The target was a PaaI family thioesterase from Lactobacillaceae.

Target sequence: MDLIKYLGIETIELTAQKVRLRLAVTPQVSQPAGLVHGGINCVLAETAASLGASYQLDKNQQAVGSQINTSHLCAVRQGWLWVQATPVRQGRRQEVWIARTYQKSPAETTSLSTVTLSIINST

Starting minibinder: SEEEEVRRAVRLLLPRYARVLRRFGYDLSPGTWSIEYHPSDGSGIAATLEYRSPDGQRLSLLVPESEVARLR

Modelled complex:
């Protein structure tokens, strides 16, 4: 079982310019204090950026995460956790995306990430 | 009509959606894809693309008006 399926991440919107995902907050994604583990923000951000980068690639290419930087801004306890990712740069060998997690709207950001992806050929 | 144009655009996008989603672990075994057209109402969403497997698994994806416009 892969991580996306294990965490119940749902793809809601997928284009080359915007990706939205969500997951339900369950004990599976929570730390012992009852808050969503900060690492979940990183998983959502990297997954969203990777999906968006892959959207316009040829089937012989793939996008592989090379860096992520995440600021955890607000605690999340229950409900749905969303991510919206948009590109900053989509180059031939590298893409950079910004991803925001939120519960109500992207303007009420619960974490902010920058994700760098390397574009590589696959067989 | 606008509905016909939206449906045609979504059908053209469908193979790309399927390819990317499969790469990221979504099981899109043989099943049914359907398109729910959304008349323009300011939401920015042109359609919903739905997948349903024979065993009842479902997936829904919002297709923005900007994606449809890109294909005109």
């Amino acid at each position: 079982m892969d991580l996306i399926k294990y965490l119940g991440i749902e793809t809601i919107e997928l284009t080359a310019q915007k990706v939205r995902l969500r997951l339900a907050v369950t004990p599976q994604v929570s730390q012992p204090a009852g808050l969503v583990h900060g690492g979940i923000n990183c998983v959502l951000a990297e997954t969203a950026a990777s999906l968006g980068a892959s959207y316009q690639l040829d089937k012989n290419q793939q996008a592989v995460g090379s860096q992520i930087n995440t600021s955890h801004l607000c605690a999340v306890r229950q409900g749905w956790l969303w991510v919206q990712a948009t590109p900053v740069r989509q180059g031939r060998r590298q893409e950079v995306w910004i991803a925001r997690t939120y519960q109500k709207s992207p303007a009420e950001t619960t974490s902010l990430s920058t994700v760098t992806l390397s574009i590589i050929n696959s067989t | 009509s606008e509905e016909e144009e939206v449906r045609r655009a979504v059908r053209l996008l469908l193979p790309r959606y399927a390819r990317v989603l499969r790469r990221f672990g979504y099981d899109l075994s043989p099943g049914t894809w359907s398109i729910e057209y959304h008349p323009s109402d300011g939401s920015g969403i042109a359609a919903t693309l739905e997948y349903r497997s024979p065993d009842g698994q479902r997936l829904s994806l919002l297709v923005p008006e900007s994606e449809v416009a890109r294909l005109r």

All structures and outcomes here came from computational prediction, and none was tested experimentally.

### Mutant 1: position 61

Benchmarked against the starting design, the mutant with valine in place of Leu61 ranked lower for predicted binding. This leucine, on the binder's third strand, had packed against target Thr11 and Ile12. Valine may have been too short to do the same, though the mutant could not be placed reliably on the target.

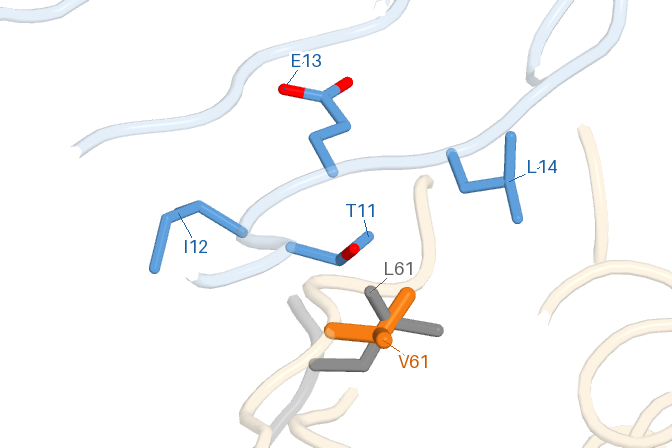
Valine in place of Leu61 near target Thr11 to Leu14, with the old side chain gray, the new one orange and target residues blue. These views use one predicted model apiece and draw its polar contacts as dashes; the discussion ignores those that don't recur across predictions.

### Mutant 2: positions 24 and 64

Arginine in place of Phe24, with asparagine in place of Pro64, amounted to a large downgrade in predicted binding. Phe24, on the binder's first helix, had nestled among target Ile4, Ser50, Leu51 and Ser54, while Pro64 lay against target Glu13 and Thr15. No dependable bound structure emerged. A charge probably suited the ring's partly greasy site poorly, but either substitution could have been responsible.

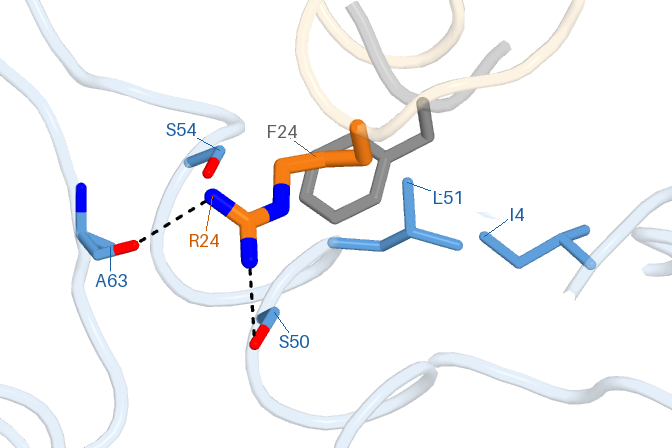
Arginine in place of Phe24, with target Ile4, Ser50, Leu51, Ser54 and Ala63.

### Mutant 3: position 62

With proline in place of Leu62, predicted engagement of the target waned. Leu62 had packed on target Ile12 and joined it in a backbone-to-backbone hydrogen bond. Proline lacks an amide hydrogen and fits strands badly, so it likely disturbed this pairing, although the modelled complex was too uncertain to tell.

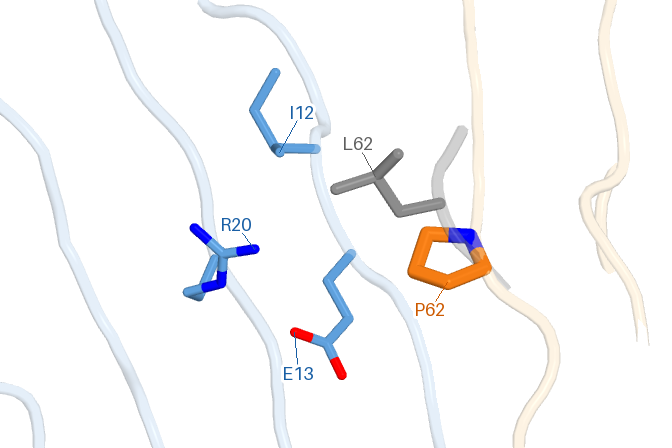
Proline in place of Leu62, with target Ile12, Glu13 and Arg20.

### Mutant 4: position 62

Introducing phenylalanine in place of Leu62 brought a decline in predicted binding. The backbone bond and packing with target Ile12 both survived, while binder Arg23 lost its hydrogen bonds to the backbone of target Lys59 and Gln61. The local contacts did not explain the decline.

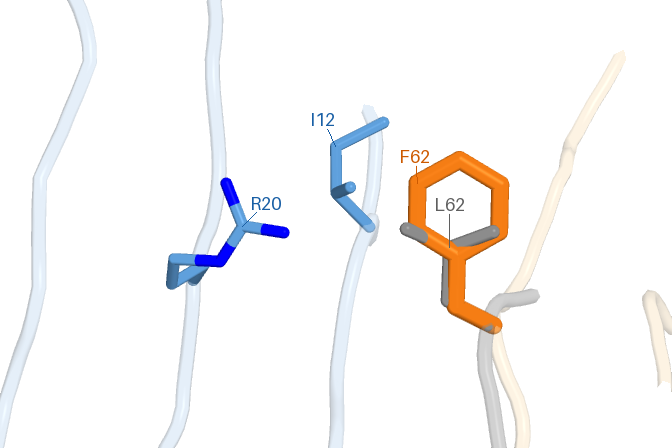
Phenylalanine in place of Leu62, with target Ile12 and Arg20.

### Mutant 5: positions 19 and 61

With methionine in place of Arg19 and glutamine in place of Leu61, predicted recognition of the target was poorer than in the current lead. Arg19, on the first helix, had hydrogen-bonded to the backbone of target Tyr55 and Leu57, which methionine's side chain cannot do. Glutamine also made the position facing target Thr11 and Ile12 polar. The binder's placement was unreliable, and the two effects could not be separated.

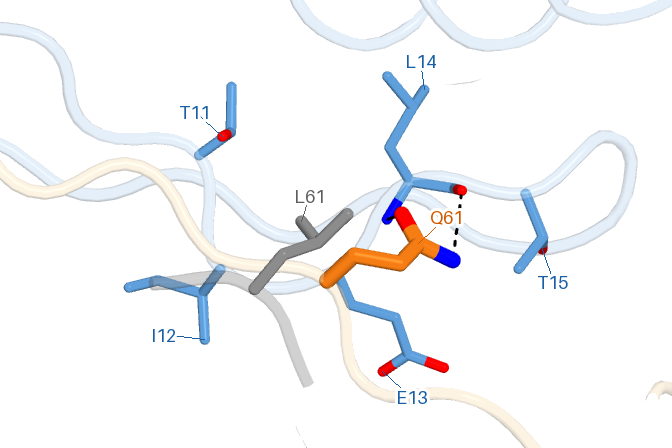
Glutamine in place of Leu61, with target Thr11 to Thr15.

### Mutant 6: position 62

Set against the current lead, lysine in place of Leu62 ranked about equally for predicted binding. Lysine kept the backbone bond and packed on target Ile12, presumably through its hydrocarbon stem. Binder Gln57 and Leu59 picked up contacts with target Lys5 and Thr11 respectively, and binder Arg23 lost its bond to target Lys59. The starting design remained the lead.

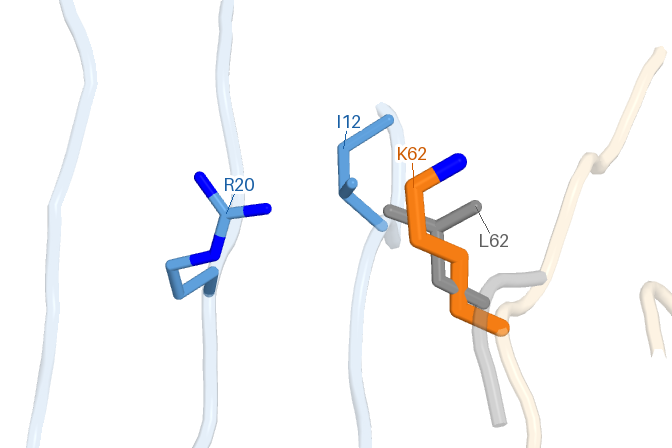
Lysine in place of Leu62, with target Ile12 and Arg20.

### Mutant 7: position 26

Leucine in place of Tyr26 was a roughly neutral substitution for predicted binding, and was not kept. This loop tyrosine had hydrogen-bonded to target Thr11 and the backbone of Ile9, whereas leucine made no lasting contact. Binder Arg23 also lost its bonds to the target, while binder Leu59 gained packing on target Thr11. The tyrosine's bonds were apparently dispensable or compensated for.

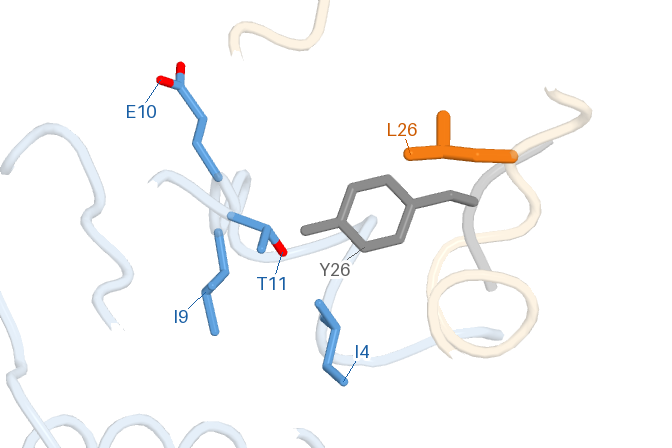
Leucine in place of Tyr26, with target Ile4, Ile9, Glu10 and Thr11.

### Mutant 8: position 16

Predicted engagement fell sharply with glutamate in place of Arg16. The arginine, on the first helix, had both lain against target Tyr55 and hydrogen-bonded to its backbone. Glutamate is shorter and cannot donate to a backbone carbonyl, a plausible reason why no convincing complex was found.

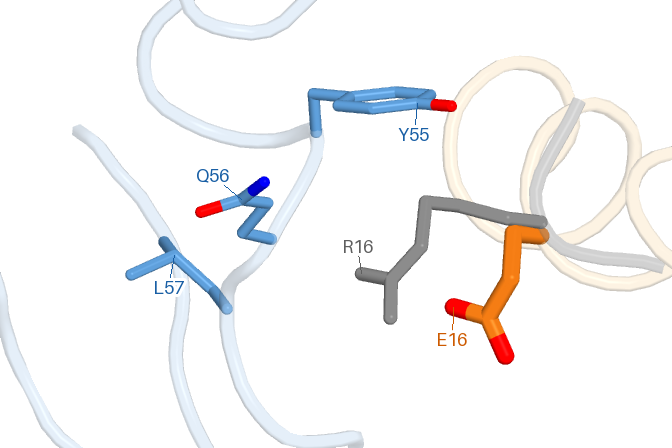
Glutamate in place of Arg16, with target Tyr55, Gln56 and Leu57.

### Mutant 9: position 23

Putting glutamine in place of Arg23 gave an improvement in predicted binding, and this mutant became the current lead. Arginine had reached from the first helix to the backbone of target Lys59 and Gln61, while glutamine only grazed target Ser54. The contacts did not account for the gain, though removing a positive charge near target Lys59 may have helped.

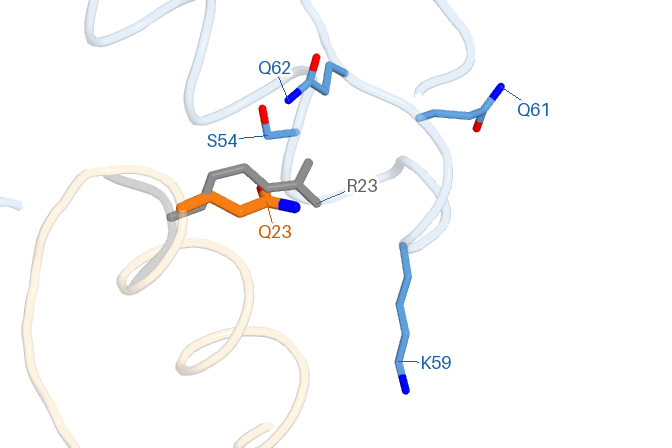
Glutamine in place of Arg23, with target Ser54, Lys59, Gln61 and Gln62.

### Mutant 10: positions 23 and 57

With glutamate in place of Gln23 and isoleucine in place of Gln57, predicted recognition was poorer than in the current lead. Glutamate brushed target Ser54 just as glutamine had, and neither residue at position 57, on the third strand, touched the target consistently. The contacts left the cause unclear.

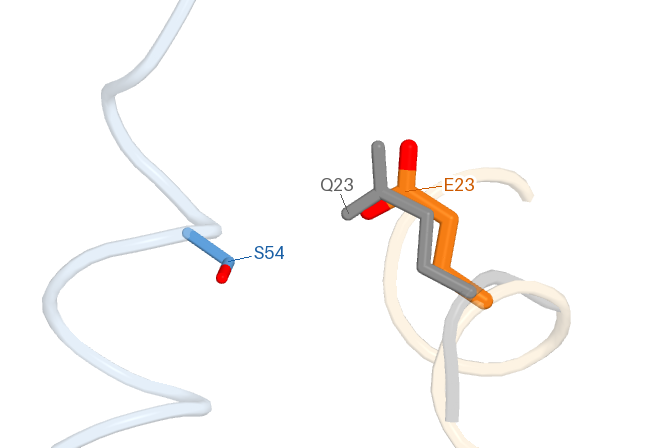
Glutamate in place of Gln23, with target Ser54.

### Mutant 11: position 21

Benchmarked against the current lead, phenylalanine in place of Leu21 ranked higher for predicted binding and was carried forward. Leucine, on the first helix, had packed only on target Thr11. The ring also reached target Leu14, probably covering that hydrophobic surface better.

New hydrogen bonds linked binder Arg19 to the backbone of target Ser54 and binder Gln57 to target Lys5. Some contacts dropped away, including those of binder Val20 with target Leu14 and binder Phe24 with target Ser54.

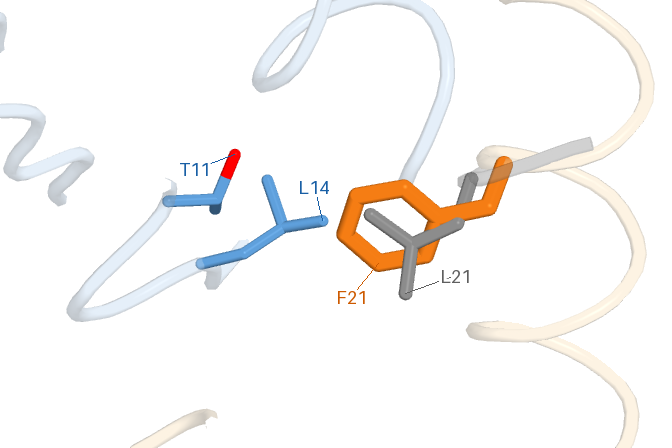
Phenylalanine in place of Leu21, with target Thr11 and Leu14.

### Mutant 12: positions 30 and 62

Serine in place of Pro30, together with isoleucine in place of Leu62, was a large upgrade to predicted binding, and both entered the current lead. Loop position 30 had no persistent target contact before or after. Isoleucine kept the backbone bond to target Ile12 but packed on target Glu13, which binder Pro64 no longer did.

Binder Phe24, Leu61 and Glu67 gained packing on target Ser54, Ile12 and Tyr55 respectively. Beta-branched isoleucine favors strands and may have steadied the pairing, but serine could also have contributed through the fold.

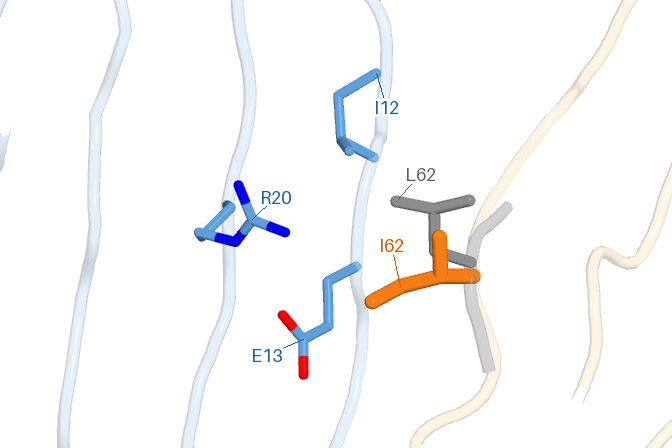
Isoleucine in place of Leu62, with target Ile12, Glu13 and Arg20.

### Mutant 13: position 67

Predicted engagement waned greatly with threonine in place of Glu67. From the binder's second helix, glutamate had packed on target Thr15 and Tyr55 and hydrogen-bonded to the tyrosine. Threonine seemed too short for that job, keeping only a glancing contact with Thr15.

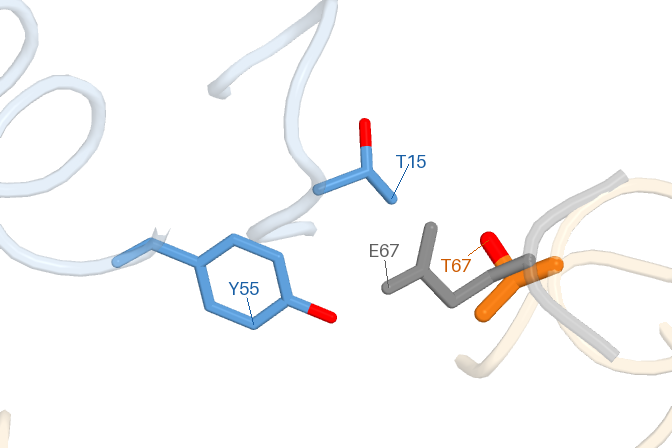
Threonine in place of Glu67, with target Thr15 and Tyr55.

### Mutant 14: positions 24 and 25

Introducing lysine in place of Phe24 and tyrosine in place of Gly25 produced a steep decline in predicted binding. Lysine still packed on target Leu51 and hydrogen-bonded to Ser50 and the backbone of Ala63, but gave up Ile4 and Ser54. In the adjoining loop, tyrosine packed on target Ile4, Thr47 and Leu51, where glycine had just skimmed Asp2.

Meanwhile, binder Arg16 lost its bond to target Tyr55, and binder Tyr17 its packing there. Either substitution might have unseated the helix, and the new contacts evidently did not compensate.

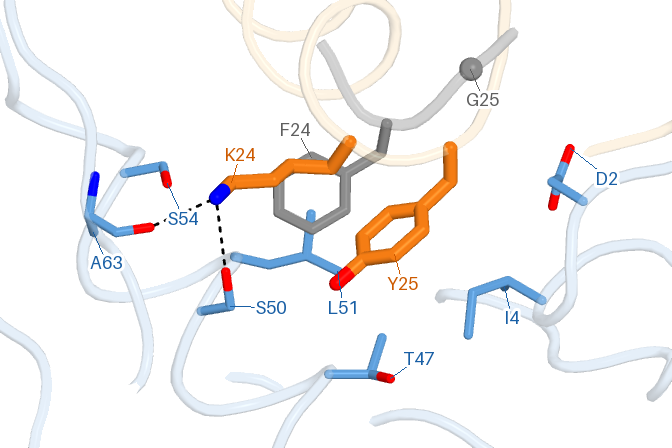
Lysine in place of Phe24 and tyrosine in place of Gly25, with target residues including Ile4, Thr47, Ser50 and Leu51.

### Mutant 15: positions 21 and 23

With histidine in place of Phe21 and threonine in place of Gln23, predicted recognition was far poorer than in the current lead. Histidine packed on and hydrogen-bonded to target Thr11 but missed Leu14. Threonine lost glutamine's light contacts with target Ser54 and Lys59. A new salt bridge from binder Asp55 to target Lys5 did not rescue the pair. Lost hydrophobic cover on Leu14 was one possible cause, but neither substitution was tested alone.

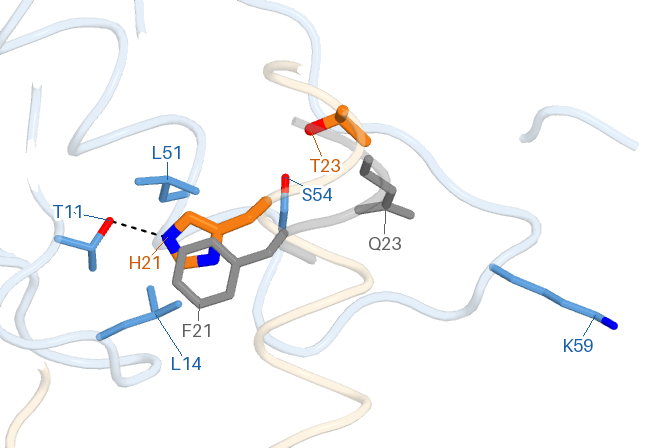
Histidine in place of Phe21 and threonine in place of Gln23, with target Thr11, Leu14, Leu51, Ser54 and Lys59.

### Mutant 16: position 16

Compared with the current lead, leucine in place of Arg16 ranked much lower for predicted binding. Leucine still packed on target Tyr55 but could not bond to its backbone, and binder Glu67 stopped packing on that ring. Together with the glutamate result, this suggested that the position needed a long hydrogen-bond donor.

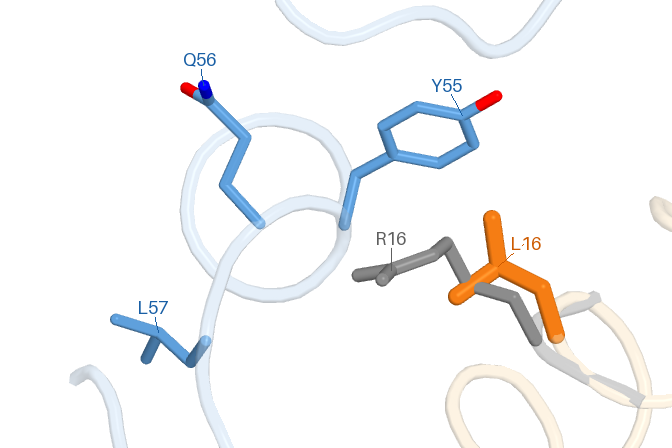
Leucine in place of Arg16, with target Tyr55, Gln56 and Leu57.

### Mutant 17: position 57

Methionine in place of Gln57 was a major downgrade to predicted binding. In the current lead, glutamine hydrogen-bonded to target Lys5, whereas methionine found no stable partner. Contacts around target Tyr55 also rearranged, with binder Arg19 bonding to its backbone instead of Arg16. Losing the polar link may have shifted the whole binder.

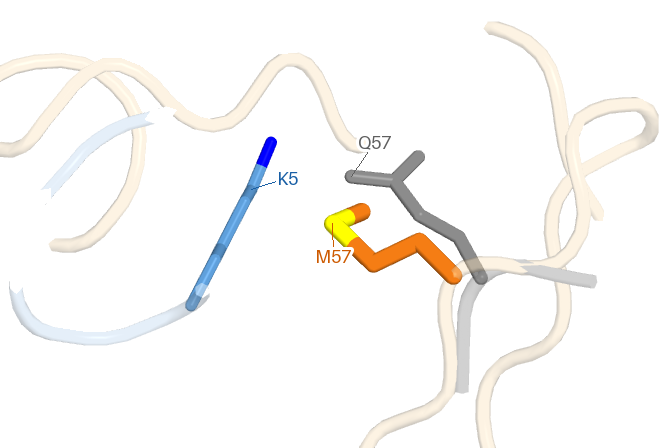
Methionine in place of Gln57, with target Lys5.

### Mutant 18: position 21

Predicted engagement dropped steeply with valine in place of Phe21. The ring had spanned target Thr11 and Leu14, but valine scarcely reached Leu14. Binder Tyr17 and Arg19 also lost their bonds to the backbone of target Leu14 and Ser54 respectively. As with the leucine and histidine variants, a smaller side chain appeared unable to bridge the site.

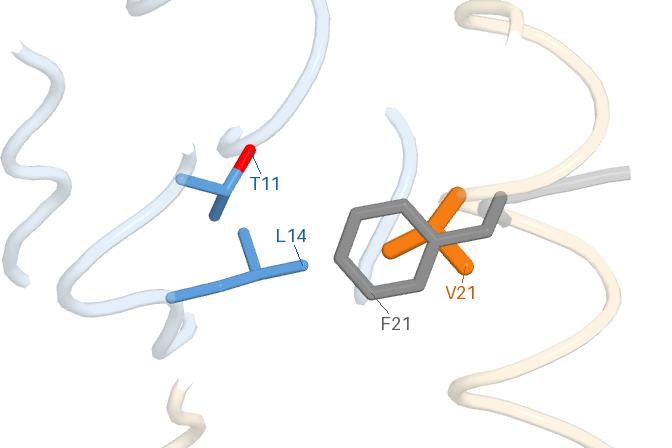
Valine in place of Phe21, with target Thr11 and Leu14.

### What the predictions favored

The best design was mutant 12, carrying Phe21, Gln23, Ser30 and Ile62. It had a confidently modelled interface and far better predicted binding than the start.

Final sequence: SEEEEVRRAVRLLLPRYARVFRQFGYDLSSGTWSIEYHPSDGSGIAATLEYRSPDGQRLSLIVPESEVARLR

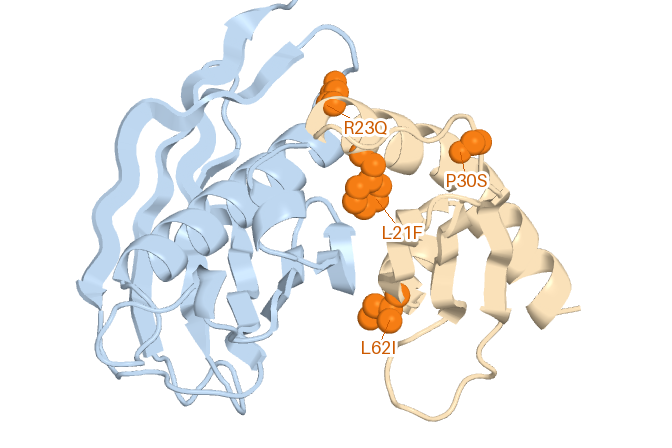
The final complex, with the target pale blue, the binder pale orange and the substituted side chains as orange spheres.

On the binder's first helix, the predictions favored large hydrophobic rings: Phe21 across target Thr11 and Leu14, and Phe24 among target Ile4, Ser50, Leu51 and Ser54. Target Tyr55 was best served by long polar side chains, with binder Arg16 bonding to its backbone and Glu67 to its side chain. Binder Tyr17 and Val20 packed around it, and Arg19 held the nearby target backbone.

Along the third strand, the preferred arrangement was Gln57 bonding to target Lys5, Leu61 packing on target Ile12, and Ile62, which arrived together with Ser30, pairing with that residue's backbone. At position 23, glutamine outperformed arginine despite touching less of the target.

The predictions argued against shortening the side chains at 16, 21, 61 or 67, against methionine at 57, and against proline or phenylalanine at 62. Positive charge at 24 also looked unfavorable, though it was only tried alongside other substitutions.